Nanobody mutants against an FHA domain-containing protein

The target is an FHA domain-containing protein, possibly a single domain of it. The site is a set of strands and flanking loops where hydrophobic patches lie among charged, mostly acidic residues. All structures and binding changes here are computed from a model of each mutant, not measured.

Target sequence: MSVTFVMEFSDGQRVESSGSGVVGRNPVVHTPGTEFDDPASVELITVADDAKSVSRTHLAFGRYDDVFWVMDLGSANGTTITYPGEGTFACDPNTRHEVDPGSIVRFGNSSFVLSRR

Starting nanobody: QVQLQESGGGLVQAGGSLRLSCTTSGFTSDISAISWFRQAPGEEREFVGEIDLLVRTTRYADSVKGRFTISRDNAKNTFYLQMNSLKTEDTAVYYCARPAPLRSPSYGPDGYDPWGQGTQVTVSS

Co-folded model of the target and the binder:
């Protein structure tokens, strides 16, 4: 059975996920092209962002086996990950990066803390 | 957990077409992207293209753009690389690979795991 990850966002949202999705101020995903025969279901997570510091579709998240990952989607302000005891690292755009339980993912003036159930 | 197996390679004349398959097995529900690479003898592996199912995009190396197309048949757990207008320079072993998340941009692994075992494509003049 897959593990469940919990994202606790700075705007107060708590999201449990066992799949993948996108996060942003007003997130959307592309309409499938002909090369896609059955597009995956994705969660769309909207965060409160009065400062407009979060891109419309800022980052993607998903799973690789039992590992949670994030991928910055070329956002204006970038995405960083702070691992417990290891400091803060900036994500390269369009690149999947591991996120450990206990880590903080920051994107614009928003963030979430990852945990595992 | 995920396993990848390429098939469909062979000998084809320049100007011809060939379709490679990448069949996935294991915990395939977590697969959000598949990349294709190729390697000619004595050369480093070269990126060919990638399909990203989550953000629903495809991208290709300049050397193959317009000639190669990646697609998926979810019912068969299979990704395809359609290669048209083949050139002798396209001769290589072709691999599919699953992008793996990096721990750190500067110090992470190669960024793909697992890899398929490869299928030979030979383009004759």
């Amino acid at each position: 059975m897959s593990v469940t990850f919990v994202m606790e966002f700075s705007d107060g949202q708590r999201v449990e996920s066992s799949g993948s999705g996108v996060v942003g101020r007003n997130p959307v995903v592309h309409t499938p092209g002909t090369e896609f025969d059955d597009p995956a279901s994705v969660e769309l997570i909207t965060v409160a962002d009065d400062a407009k510091s979060v891109s419309r579709t800022h980052l993607a998240f998903g799973r690789y086996d039992d590992v949670f990952w994030v991928m910055d989607l070329g956002s204006a302000n970038g995405t960083t990950i702070t691992y417990p005891g290891e400091g803060t690292f900036a994500c390269d755009p369009n690149t999947r990066h591991e996120v450990d339980p206990g880590s903080i993912v920051r994107f614009g003036n928003s963030s979430f803390v990852l945990s595992r159930r | 957990q995920v396993q990848l197996q390429e098939s469909g390679g062979g000998l084809v004349q320049a100007g011809g077409s060939l379709r490679l398959s990448c069949t996935t097995s294991g915990f395939t529900s977590d697969i959000s992207a598949i990349s294709w690479f190729r390697q000619a003898p004595g050369e480093e592996r070269e990126f060919v293209g990638e399909i990203d199912l989550l953000v629903r995009t495809t991208r290709y190396a300049d050397s193959v753009k317009g000639r190669f197309t990646i697609s998926r048949d979810n019912a068969k757990n299979t990704f395809y690389l359609q290669m048209n207008s083949l050139k002798t320079e396209d001769t290589a072993v072709y691999y599919c690979a699953r992008p793996a998340p990096l721990r750190s941009p500067s110090y992470g692994p190669d960024g793909y795991d697992p890899w398929g075992q490869g299928t030979q494509v030979t383009v004759s003049s």

Numbering is sequential along each chain and follows no antibody scheme. Each mutant is built on the current lead, initially the starting nanobody.

1. R103→N in the binder's CDR3: predicted binding is far down against the current lead. R103 rests on target Y83 and forms salt bridges with target E86, E98 and D100. The mutant cannot be placed reliably, but a short, neutral asparagine probably suits this acidic cluster poorly.

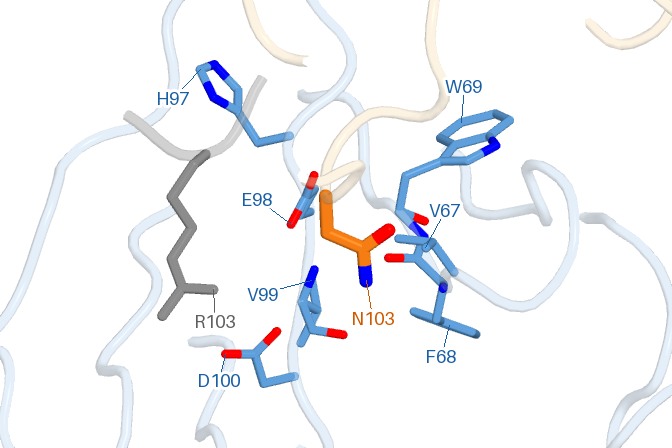
R103→N overlaid on the earlier pose near target E98 and D100, with the old side chain gray, the new one orange and target residues blue. In every panel, a dashed line is a polar contact in that particular model; some don't hold up in repeat predictions, and the text doesn't count them.

2. In terms of predicted binding, S32→E in CDR1 with R103→G and S104→T in CDR3 is a large step backward. In the lead, S32 hydrogen-bonds to target R96 and S104 only grazes target F89. Losing the charge at 103 is a plausible cause, though the pose is uncertain and the three effects cannot be separated.

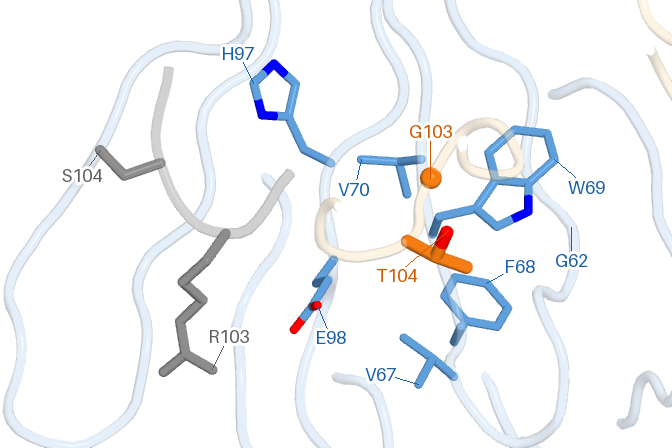
R103→G and S104→T overlaid on the earlier pose near target W69, H97 and E98.

3. Set against the current lead, R56→N in CDR2 is predicted to bind worse. The arginine lies along target V29, H30, F36 and P39 and hydrogen-bonds to the backbone of A40. Asparagine may be too small to cover this loop surface, but no dependable pose shows it.

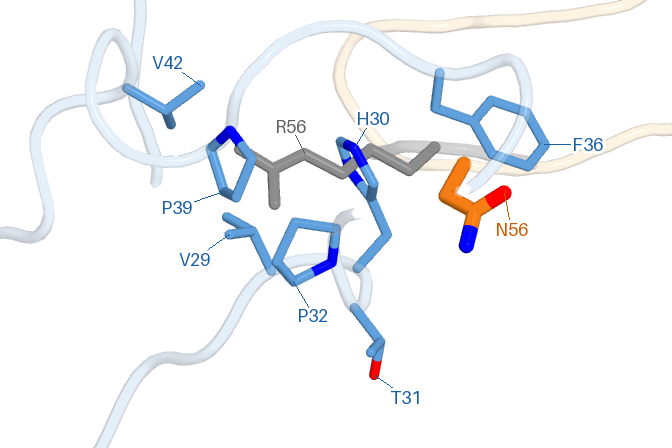
R56→N beside target V29, H30, F36 and P39.

4. R98→N in CDR3: predicted binding is down. R98 sits against target Y64 and pairs with target D65. The new contacts are uncertain, but a neutral amide cannot keep that salt bridge.

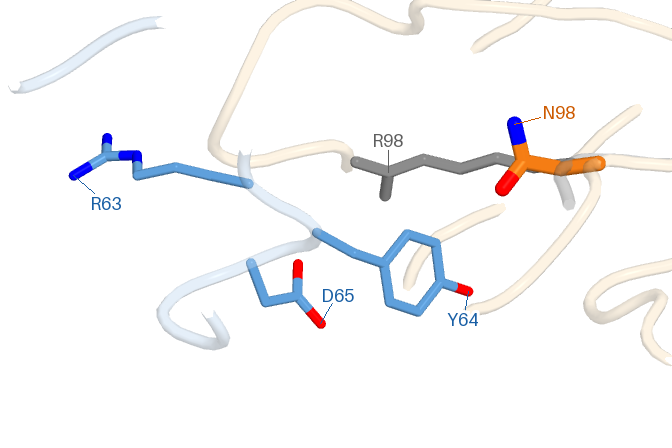
R98→N beside target R63, Y64 and D65.

5. For modelled binding, D52→I in CDR2 with R98→H in CDR3 is a large setback. Two salt bridges are at stake, from D52 to target R96 and from R98 to target D65. The mutant has no trustworthy pose, and it probably loses both.

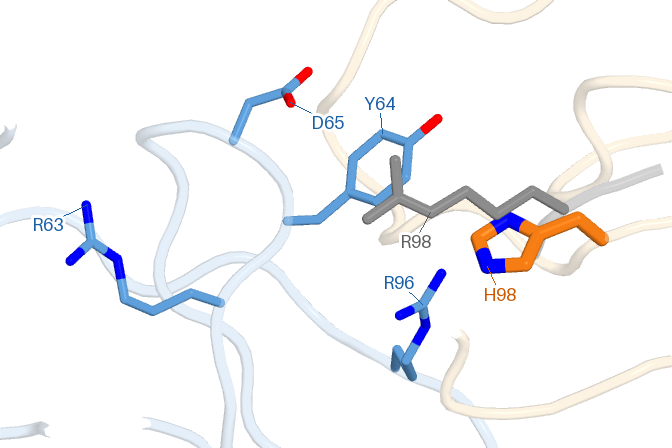
R98→H with target Y64, D65 and R96.

6. Compared with the current lead, P101→H in CDR3 comes out far worse in the prediction. The proline nestles among target Y64, W69, R96, H97 and E98. A larger, polar histidine may crowd this niche and loosen the loop, although its placement is unresolved.

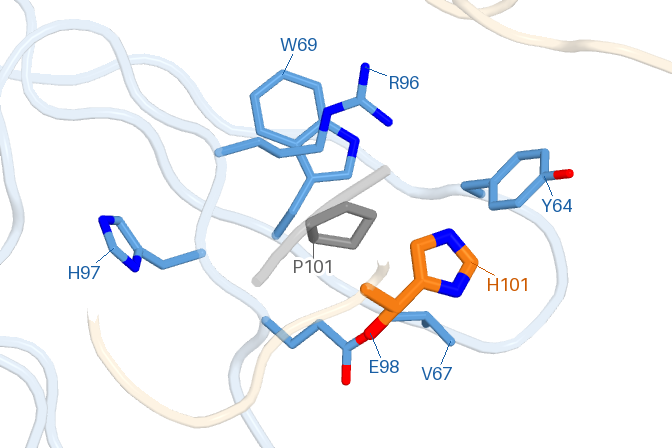
P101→H among target Y64, W69, R96 and H97.

7. A33→V in CDR1: computed binding is down. A33 makes only glancing contact with target R96, and the mutant has no reliable pose, so the contacts do not explain the drop. Space here may simply be tight.

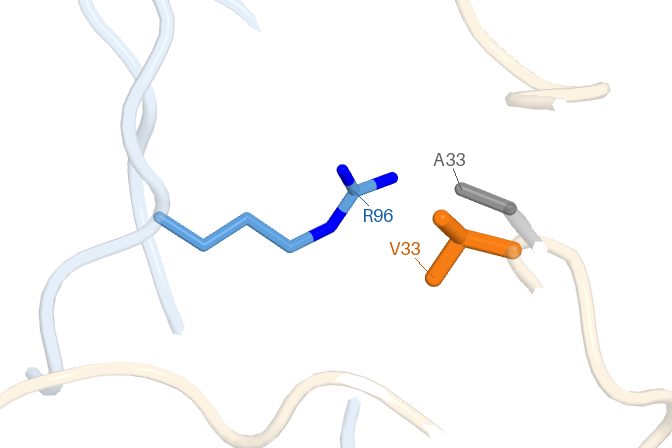
A33→V beside target R96.

8. In terms of predicted binding, V55→L in CDR2 is a large improvement, and it becomes the current lead. Leucine keeps valine's contact with target L73, while its backbone gains hydrogen bonds to target H30. The longer side chain may let the loop settle against H30 while still reaching L73. Binder P99 also meets target R96, and binder D30 moves clear of the like-charged target D65. Contacts from L54 to target W69 and from R56 to target F36 are lost.

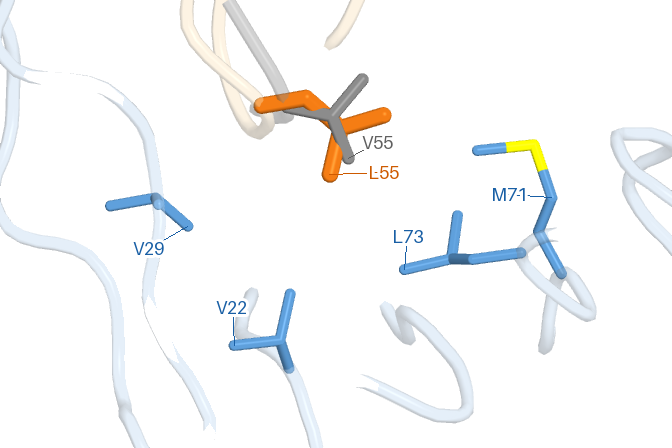
V55→L with target V22, V29, M71 and L73.

9. Against the new lead, A33→Y is predicted to bind far worse. Tyrosine presses on target R96, which alanine hardly reaches, and CDR2 gains some packing. However, hydrogen bonds disappear between S32 and target R96 and between L55 and target H30. Bulk at 33 seems to disturb polar contacts that matter more than the added packing.

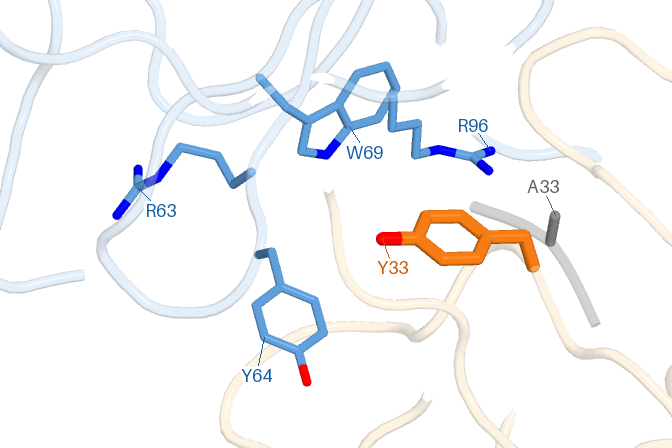
A33→Y near target Y64, W69 and R96.

10. R103→K on the binder: predicted binding is flat, and the lead keeps arginine. Lysine lies against target E98, giving up the contact with target Y83 and the salt bridges to E86 and D100. Given asparagine's result in the starting design, a long, positive side chain near the acidic cluster may matter more than any particular bridge.

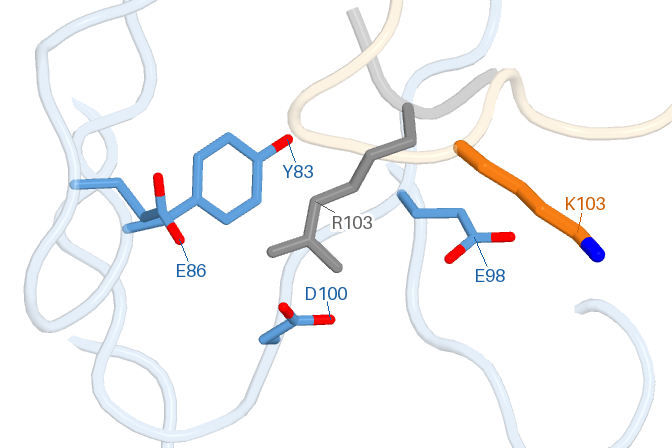
R103→K with target Y83, E86, E98 and D100.

11. For computed binding, A33→I with D52→N is a large step backward. Isoleucine now contacts target R96, while N52 loses the salt bridge to it and merely brushes target F36 and M71. The same two hydrogen bonds vanish as with A33→Y. Crowding, lost charge or both could be responsible.

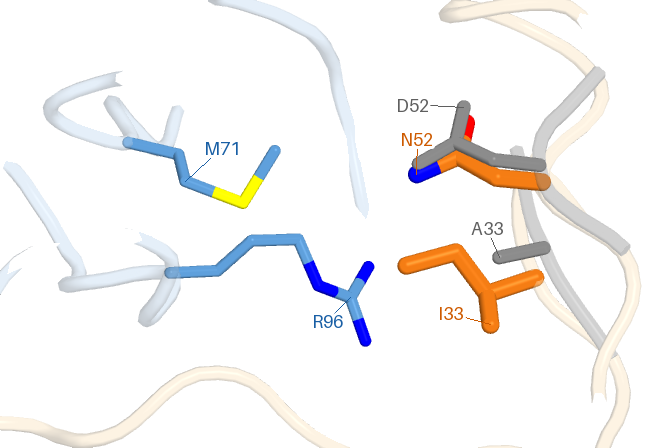
A33→I and D52→N near target M71 and R96.

12. Relative to the current lead, L54→I in CDR2 with S104→V in CDR3 is predicted to bind better, and both are carried forward. Isoleucine keeps target S20 and G21 and trades V42 for W69. Where serine only skims the surface, valine packs against target F89, C91 and H97, and its backbone hydrogen-bonds to target Y83. Both plausibly improve the hydrophobic fit, but neither is tested alone.

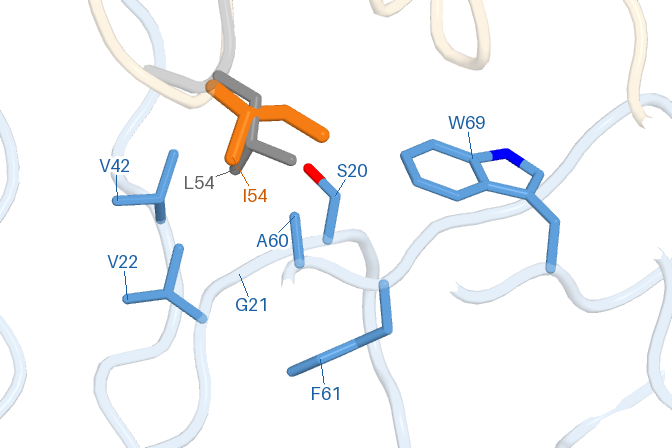
L54→I among target S20, G21, V42 and W69.

13. D52→P with R56→K in CDR2: predicted binding is far down. Proline forfeits the salt bridge to target R96 and finds no stable partner. The pose shifts, and position 56 leaves target V29, H30, P32 and F36 for N94. Binder I51 and L53 also lose target F36, suggesting that the pair unseats much of CDR2.

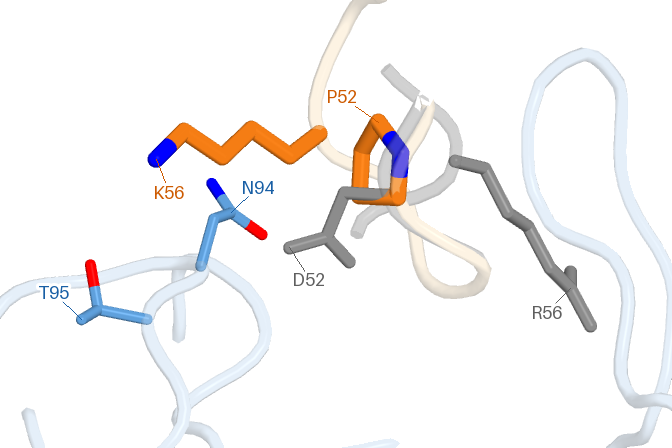
D52→P and R56→K near target N94 and T95, with the old binder overlaid on the new pose.

14. In terms of predicted binding, R98→K is a large loss. Lysine still touches target Y64 but makes no salt bridge with D65, and binder D30 again lies close to that acid. Unlike at 103, charge alone appears insufficient. This position probably needs the reach and broad hydrogen-bonding head of arginine.

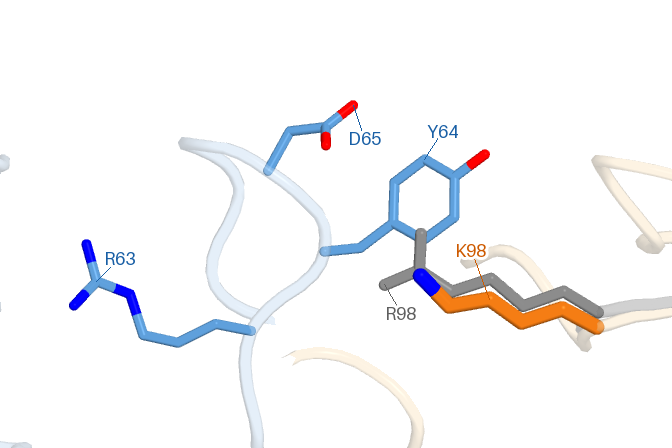
R98→K beside target R63, Y64 and D65.

15. Set against the current lead, R56→H in CDR2 with V104→L and D113→E in CDR3 is predicted to bind better, and all three are kept. Histidine retains packing with target H30, P32 and F36, leaves V29, and bonds to the backbone of H30 instead of A40. Leucine loses the backbone hydrogen bond to target Y83 but extends its packing to I81 and Y83. E113 holds the same hydrogen bonds to target Y64 as aspartate. Elsewhere, binder D30 gains a salt bridge with target R63, and R103 loses one with target E98. No single mutation can take the credit.

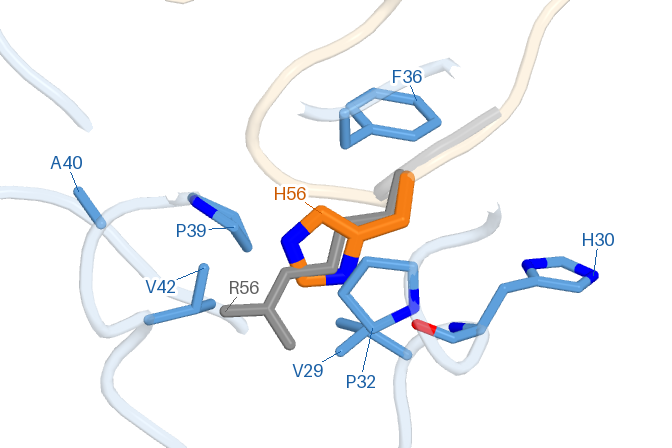
R56→H beside target H30, P32, F36 and A40.

Mutant 15 is the best overall. It differs from the start by L54→I, V55→L, R56→H, S104→L and D113→E, and is predicted to bind far better, with a confidently modelled interface.

Final sequence: QVQLQESGGGLVQAGGSLRLSCTTSGFTSDISAISWFRQAPGEEREFVGEIDLILHTTRYADSVKGRFTISRDNAKNTFYLQMNSLKTEDTAVYYCARPAPLRLPSYGPDGYEPWGQGTQVTVSS

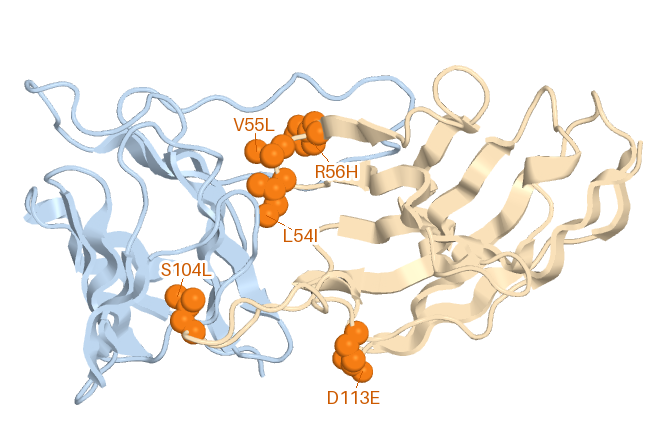
The final complex, with the target pale blue, the binder pale orange and side chains that differ from the start as orange spheres.

The predictions favor a binder that keeps its charge pairs and fills the hydrophobic patches around them. In CDR3, that means arginine at 98 for target D65, proline at 101 beside target Y64 and W69, and arginine or lysine at 103 facing the acidic cluster. In CDR2, leucine at 55 against target L73 gives the clearest gain. Evidence from combined mutations also supports aspartate at 52 for target R96, isoleucine at 54, histidine at 56 along the target's H30 loop, and valine or leucine at 104 near target F89. Either acid at 113 maintains the bonds to target Y64.

The predictions disfavor side chains larger than alanine at 33, histidine at 101, asparagine at 56, short neutral residues at 103, and loss of the acid at 52. They also argue against replacing R98, even with lysine.